The starting design was a 71-residue, three-helix minibinder against glucose 1-dehydrogenase from Pseudomonadota.

Target sequence: MKTFEGKVAIVTGAGAGIGAATAHELASRGAQVVVVDLDEEGVRSVAASIREAGGEAIAVRADVASVSDQKILVEAAVQNYGALHLAVNNAGISGALASLPEVDVEDWRRTMAVNLDAIFYGLKYQLPAIEASGGGAVVNTASIFGHLGLVRRDAYTASKHAVLGITKSVAIEYATRGVRVNAVSPGPIETPLMLKVPGRVEVFAALTAMKRVGRPGEIAKTVAFLLSDDASFITGSEIIVDGGVMLS

Starting design: SDYEPLVTDDEKLWEDYAVDKFQKKYGPIETPADARKIMNDEGMPDLSDEQIENVFKYMQKMIRNVERRRQ

Predicted starting complex, target first:
């Protein structure tokens, strides 16, 4: 039996990059996947690609920073697939680059809304639904900047530190209710745009101990592990997948 | 107009991190030879002359991008 046979998953930020790779990975392991992004064309393409590969997916355009959209996403999983077992809260933005006194308050609020509040909104509806479906697991996408400071990215840094915090408190609360909650913290991960600029991937590779950037599939496989029963004693934890950037 | 930037939000974060790290460690990056030295010292000695030229050009671009953003 495939790892996620009979399991229903939501993946946010799934129109490209890590989220798309995660949706593909879960579907390839038997999950029925609700793929979510603000980029409707991106998420439709991902859902179509999953179905072409023999998997099961539906695409939903949604703003993760909308409480009502988050409720609708969980409803869509239950209505279309009968349950919700797995959630990957992956959507995020970097926010404005500015010295702290120069940070526009609305840019700060937007960054916090997408990177942190959206995880709260997602968990608000996902956790009761997962519990009602017989249990499961959640992975929140943090960042190595949940540990490190990044100059003039104060809202991003604060939001990613806070994601690790809510992961811990929710994991404790749900530990006896059959729902595990963990985080993944990526380092520099390859994108098509990174590859388009000559020299960029080499510069970013130099930041890592492994001397290469990671692939979206490498994050996706770590997420799949954390969601699987192989991680049954792992909750409230974080897996850093950065090729050693933090130690370099 | 429809615009797809060459630098995504994630690339901007890594660009900022790289500029901060390399300028502190190596100082000004003014020639391709400077870029080769940096890449060798960072454990990437096998880059071709073409790759080093590309790395140098990108390093100059990323420094300008970060300096422009620091206003």
């Amino acid at each position: 039996m495939k790892t996620f046979e009979g399991k229903v998953a939501i993946v946010t930020g799934a129109g490209a990059g890590i989220g798309a790779a995660t949706a593909h990975e879960l579907a390839s392991r038997g999950a029925q996947v609700v793929v979510v992004d603000l980029d409707e064309e991106g998420v439709r393409s991902v859902a179509a690609s999953i179905r072409e590969a023999g998997g099961e997916a539906i695409a939903v355009r949604a703003d993760v920073a909308s409480v009502s959209d988050q409720k609708i996403l969980v409803e869509a999983a239950v209505q279309n697939y009968g349950a919700l077992h797995l959630a990957v809260n992956n959507a995020g933005i970097s926010g404005a680059l500015a010295s702290l006194p120069e940070v526009d308050v609305e840019d700060w609020r937007r960054t916090m809304a997408v990177n942190l509040d959206a995880i709260f909104y997602g968990l608000k509806y996902q956790l009761p639904a997962i519990e009602a479906s017989g249990g499961g697991a959640v992975v929140n996408t943090a960042s190595i900047f949940g540990h490190l400071g990044l100059v003039r990215r104060d809202a991003y840094t604060a939001s990613k530190h806070a994601v690790l915090g809510i992961t811990k408190s929710v994991a404790i609360e749900y530990a006896t209710r059959g729902v595990r909650v963990n985080a993944v913290s990526p380092g520099p991960i390859e994108t098509p745009l990174m590859l388009k600029v000559p020299g960029r991937v080499e510069v970013f590779a130099a930041l890592t101990a492994m001397k290469r950037v990671g692939r979206p599939g490498e994050i996706a496989k770590t997420v799949a592990f954390l969601l699987s029963d192989d991680a049954s004693f792992i909750t409230g934890s974080e897996i850093i997948v950065d090729g050693g950037v933090m130690l370099s | 107009s429809d615009y797809e930037p060459l630098v995504t939000d994630d690339e901007k974060l890594w660009e900022d991190y790289a500029v901060d790290k390399f300028q502190k460690k190596y100082g000004p990056i003014e020639t391709p030879a400077d870029a080769r030295k940096i890449m060798n010292d960072e454990g990437m000695p096998d880059l071709s002359d073409e790759q080093i030229e590309n790395v140098f050009k990108y390093m100059q671009k990323m420094i300008r991008n970060v300096e422009r953003r620091r206003q």

Binder helix 1 laid L13, W14 and Y17 across a largely hydrophobic target surface that included F145, L150, F204 and L207. Helix 2 and the following loop sat by target A206 and K211, while helix 3 ran along target V197 to V203.

All structures and outcomes here were computed from predicted interfaces, not measured. Each variant was compared with the template, the best design up to that point, and its mutations were carried forward only where stated.

## Variant 1: Y17R, Q51D

It would seem that Y17R and Q51D left predicted affinity far lower. Binder Y17 had rested against target F145, L150, L207 and V245, and arginine kept only F145 and L207. On helix 3, D51 put a negative charge near target E202. Poorer hydrophobic packing and repulsion may both have contributed.

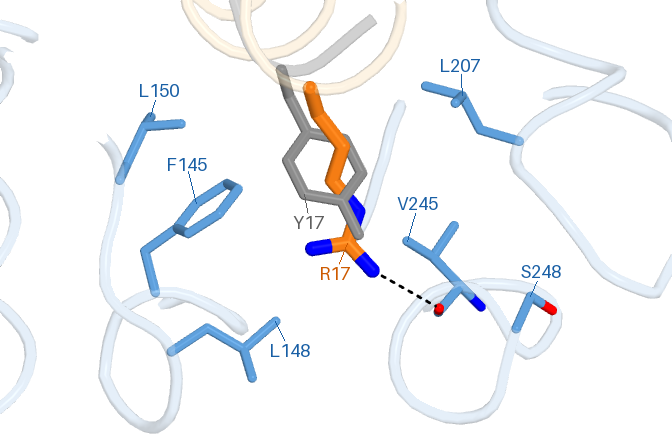
Y17R, with the old side chain in gray, the new one in orange, and target residues including F145, L150, L207 and V245 in blue. The close-ups each come from a single predicted structure, whose polar contacts are dashed; the text counts only contacts that most of the models share.

## Variant 2: D16L, E42G

D16L with E42G reduced modelled target engagement relative to the template. Leucine retained target L97 and reached L150, but gave up the salt bridge to R153, a plausible cause. Binder G42 preserved the backbone hydrogen bond to target K211, though glycine can destabilize a helix.

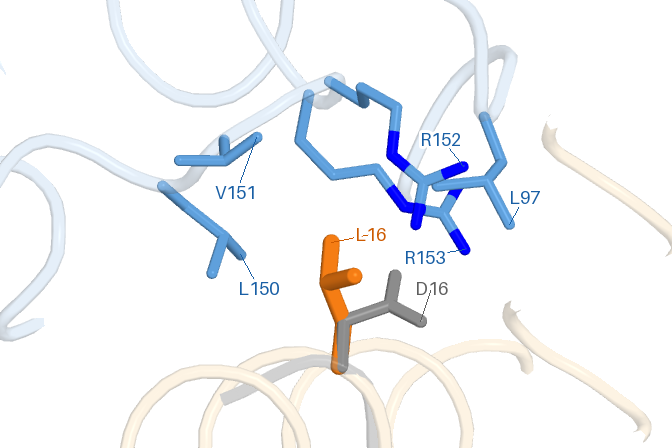
D16L beside target L97, L150 and R153.

## Variant 3: E11R, E42D

With E11R and E42D, the binder was predicted to hold the target far less firmly. E11, on helix 1, had hydrogen-bonded to target T191 and the backbone of M194. Arginine lost both bonds and brought a positive charge up to target R200. This looked the likelier problem, since binder D42 kept its backbone bond to target K211.

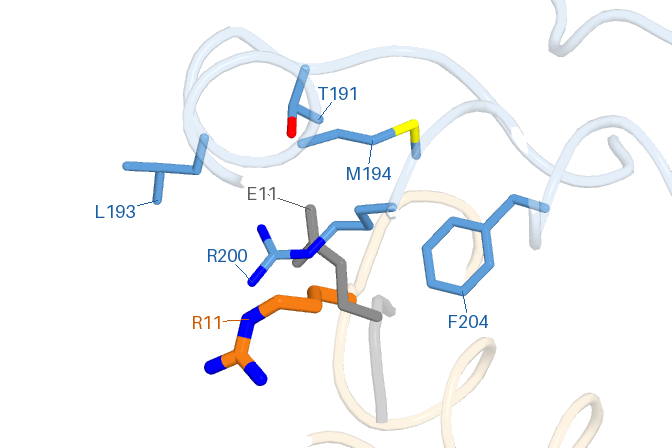
E11R among target T191, M194, R200 and F204.

## Variant 4: E11H, V55L

E11H and V55L appeared to leave computed affinity lower. Histidine lay against target R200 and F204 but made neither of glutamate's hydrogen bonds. Binder L55 added contact with target V203, and binder E42 formed a salt bridge to target K211, apparently without making up the difference.

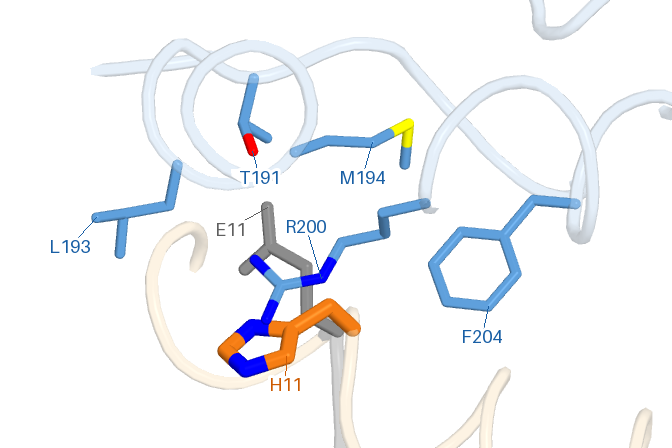
E11H with target T191, M194, R200 and F204.

## Variant 5: F22Y, M59R

The effect of F22Y and M59R was a drop in predicted engagement. Binder position 22 still met target L207, and position 59 still met target V203, so the contacts did not explain the result. Adding a hydroxyl and a charge beside nonpolar residues may have carried a desolvation cost.

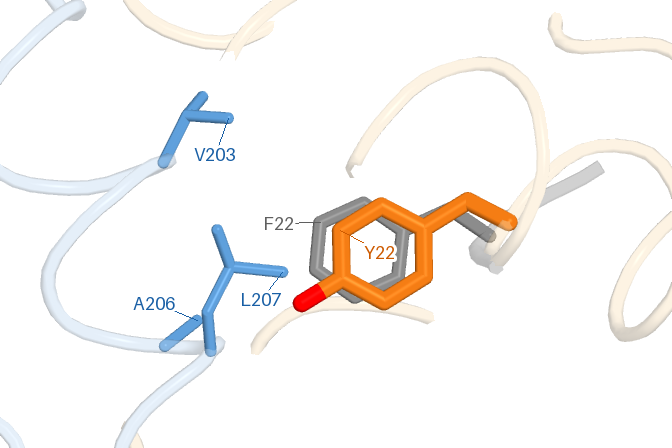
F22Y near target V203, A206 and L207.

## Variant 6: D9T, K12R

With D9T and K12R, the modelled binder held the target about as firmly as before. Position 9, early in helix 1, exchanged contact with target S94 for T191. Binder position 12 stayed positive and only grazed target R153, consistent with a peripheral role.

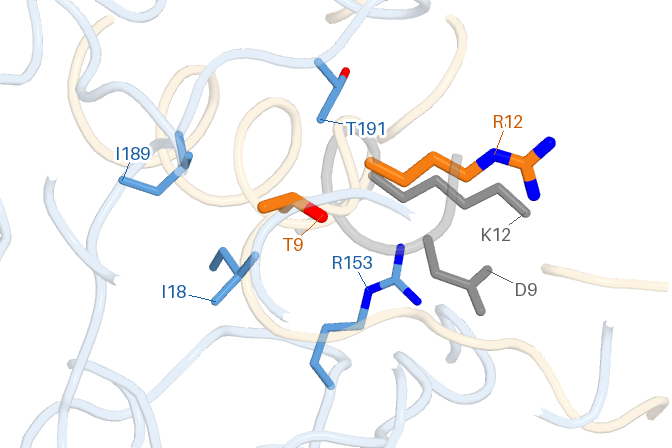
D9T and K12R near target I18, R153, I189 and T191, with the old binder overlaid on the new pose.

## Variant 7: T8L, Y58I

It would seem that T8L and Y58I left predicted affinity about where it was. Binder loop position 8 moved from target L193 to Y156. On helix 3, I58 stayed against target V197, G199 and R200 but lost V203 and the hydrogen bond to R200, while binder M62 reached target F204. Gains and losses may have balanced.

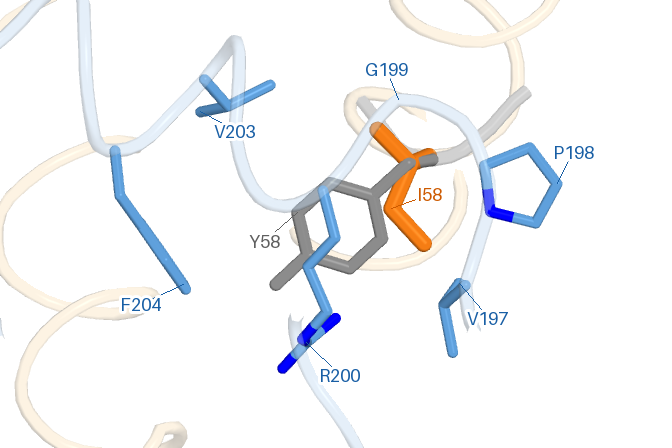
Y58I beside target V197, G199, R200 and V203.

## Variant 8: M44K, R69K

M44K with R69K reduced computed engagement relative to the template. From the loop after helix 2, M44 had nestled among target E202, A205, A206 and K211. Lysine traded that packing for a hydrogen bond to the K211 backbone, probably a poor exchange. Binder K69, like the arginine, touched target L97 and remained near the like-charged R153.

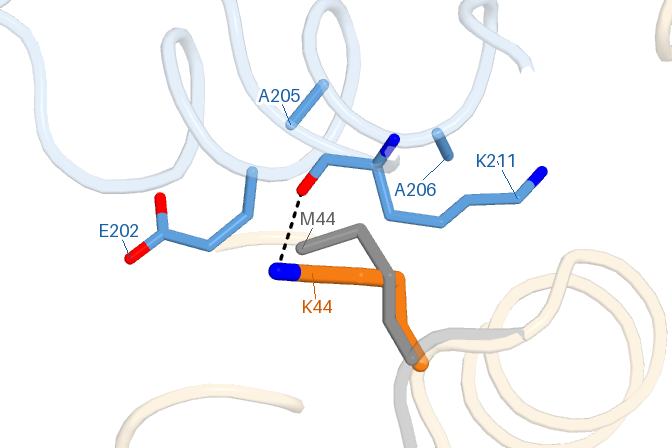
M44K among target E202, A205, A206 and K211.

## Variant 9: K21R, L47Q

With K21R and L47Q, the binder was expected to hold the target roughly as firmly. Binder R21 made closer contact with target L207 and S248 and hydrogen-bonded to the L207 backbone, while position 47 still only brushed target E202. Binder E11 and M44 each lost some packing, perhaps offsetting the additions.

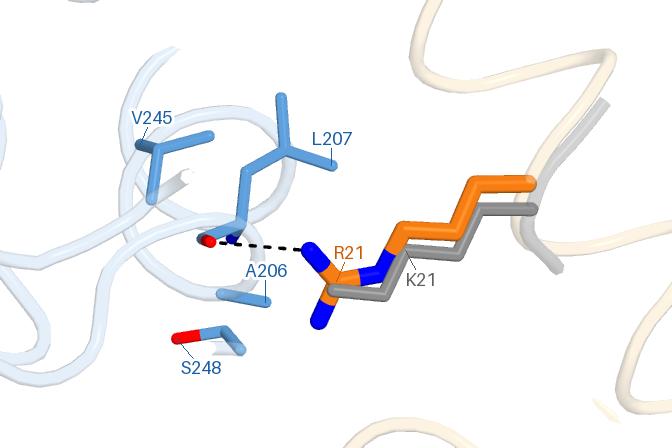
K21R near target A206, L207, V245 and S248.

## Variant 10: L13E, A18E

L13E and A18E appeared to leave modelled affinity far lower. Binder L13 had fitted among target S94, L150, R153 and Y156, whereas glutamate only hydrogen-bonded to S94. Position 18 moved from target L207 to V203 and F204. The pose shifted, and binder E11 lost its bond to target T191, suggesting that this mostly nonpolar face of helix 1 tolerated the added charges poorly.

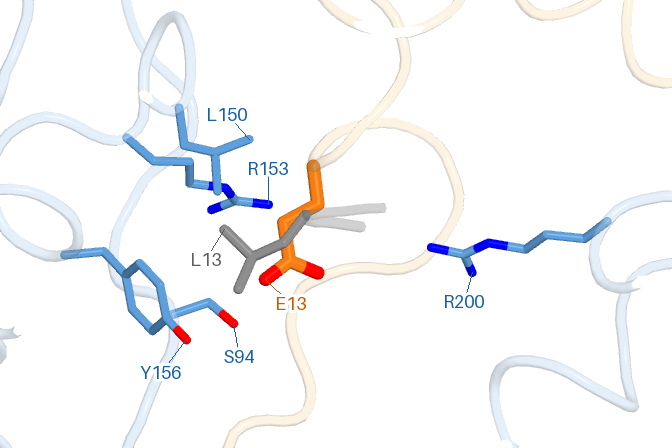
L13E with target S94, L150, R153 and Y156.

## Variant 11: E42D, Y58M

The effect of E42D and Y58M was weaker predicted engagement. Methionine kept tyrosine's packing partners but lost the hydrogen bond to target R200, and binder E11 stopped packing against target R200 and F204. Variant 7 had lost the same bond without a net penalty, so that alone was an unconvincing explanation. Binder D42 retained its backbone bond, though aspartate generally suits helices less well than glutamate.

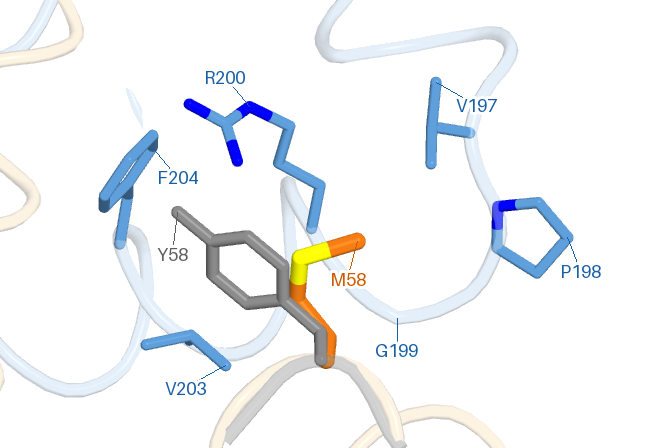
Y58M alongside target V197, G199, R200 and V203.

## Variant 12: E4W, L13W

With E4W and L13W, the binder was predicted to hold the target less firmly. Binder loop position 4, previously without a consistent partner, reached target L38, D63, V64, A91 and V114. Binder W13 swapped target S94 for F145 and kept its other neighbors. The broader contact did not explain the decline, although tryptophan may have been too bulky at position 13.

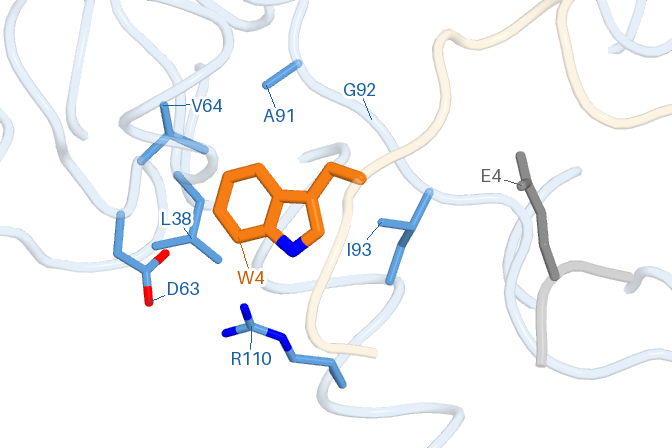
E4W near target L38, D63, V64 and A91, with the old binder overlaid on the new pose.

## Variant 13: V7L, Y58E

It would seem that V7L and Y58E left predicted affinity far higher. Binder E58 formed a salt bridge with target R200, where tyrosine had offered a hydrogen bond, and still lay against V197 and G199. Neither isoleucine nor methionine could have supplied that charge pairing, making it an attractive explanation.

Binder L7 only skimmed target L193 and R200, but nearby binder Y3 settled onto target L193 and V197 and hydrogen-bonded to R200, so the loop may have shared the credit. Both mutations were carried forward in the new template.

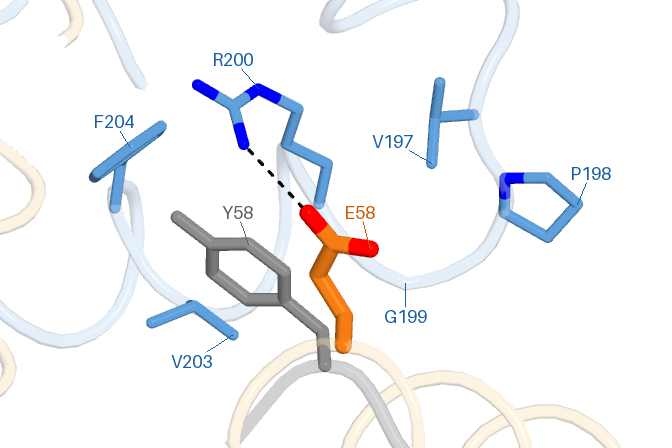
Y58E beside target V197, G199, R200 and V203.

## Variant 14: D9T, E11M

D9T with E11M sharply reduced modelled engagement. In the new template, binder D9 had hydrogen-bonded to the backbone of target S94, and binder E11 had made a hydrogen bond to target T191 and a salt bridge to R200. These gave way to packing, T9 against target I18 and M11 against target L193 and M194, and binder Y3 lost its recent contacts. D9T had been tolerated in variant 6, which pointed toward E11M, although the template differed.

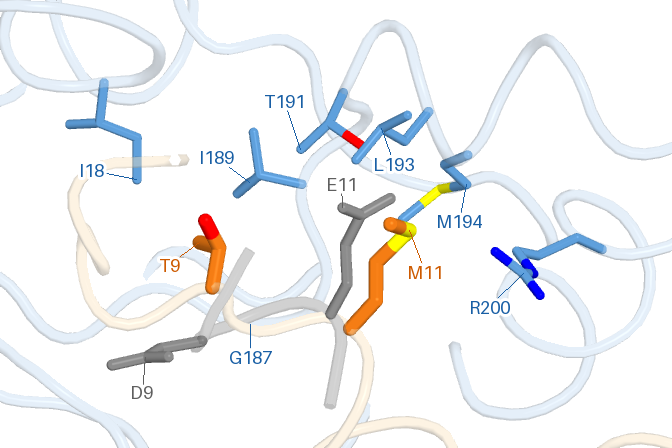
E11M and D9T among target I18, T191, L193, M194 and R200.

## Variant 15: D16E, Y17L

With D16E and Y17L, the modelled binder held the target less firmly. Binder E16 preserved the salt bridge to target R153. Binder L17, however, reached only target L207, giving up F145, L150 and V245, and binder Y3 again lost contacts. As in variant 1, removing the aromatic ring was a likely cost.

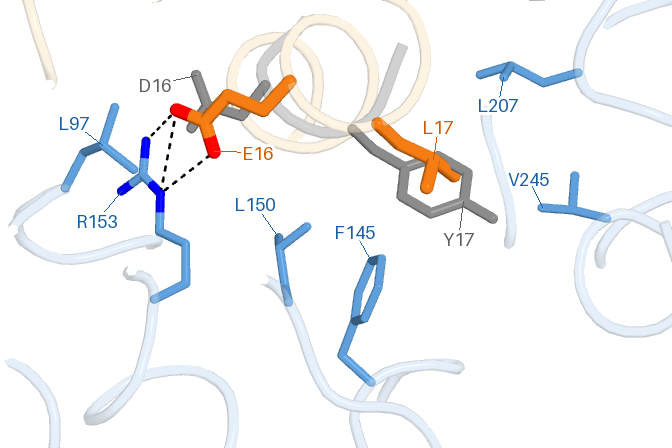
Y17L and D16E with target L97, F145, L150, R153, L207 and V245.

## Variant 16: D16E, D41G

D16E with D41G improved predicted engagement relative to the template. Binder E16 kept aspartate's partners, target L97 and R153, and position 41 on helix 2 had no lasting target contact before or after, so local contacts did not explain the gain. Elsewhere, binder K21 hydrogen-bonded to the backbone of target S248, binder F22 and E42 met target A206, and binder R69 no longer sat close to target R153. A subtle reseating may have helped, and both mutations were kept.

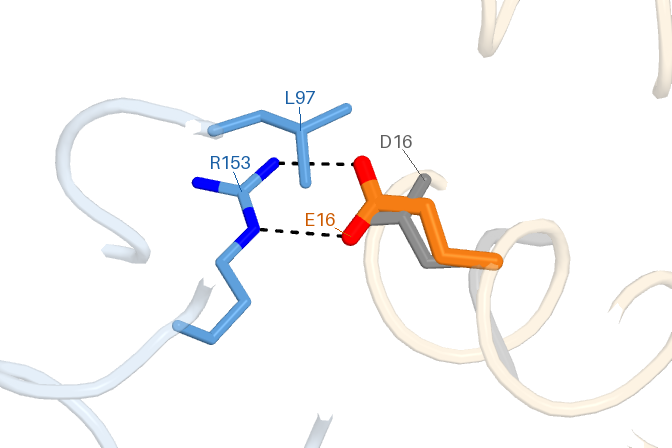
D16E beside target L97 and R153.

## The resulting design

Variant 16 was the best overall, carrying V7L, D16E, D41G and Y58E. Its predicted binding was far better than that of the start, and its interface was modelled with confidence.

Final sequence: SDYEPLLTDDEKLWEEYAVDKFQKKYGPIETPADARKIMNGEGMPDLSDEQIENVFKEMQKMIRNVERRRQ

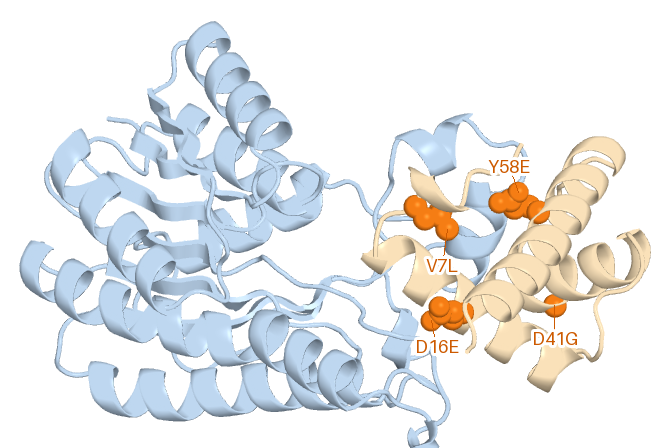
The whole final complex, with the target in pale blue, the binder in pale orange and side chains that differ from the start as orange spheres.

## What the target wants from a binder

The predictions favored a hydrophobic face on helix 1 flanked by acidic residues, though paired mutations make each positional preference an inference. That face did best with leucine at 13, tyrosine at 17 to span target F145, L150 and L207, and alanine at 18. Binder W14 sat among target I144, F145, P188 and F204 but was never varied. Nonpolar binder F22, M44 and M59 extended the packing along target V203 to L207.

Around this core, the models favored carboxylates facing the target's arginines: binder E11 and E58 at target R200, with E11 also bonding to T191, and aspartate or glutamate at binder position 16 for target R153.

The predictions argued against replacing those acids, placing like charges beside target R200 or E202, adding charge to the nonpolar contacts, or removing the ring at binder position 17. Extra contacts alone were no guarantee of better predicted binding.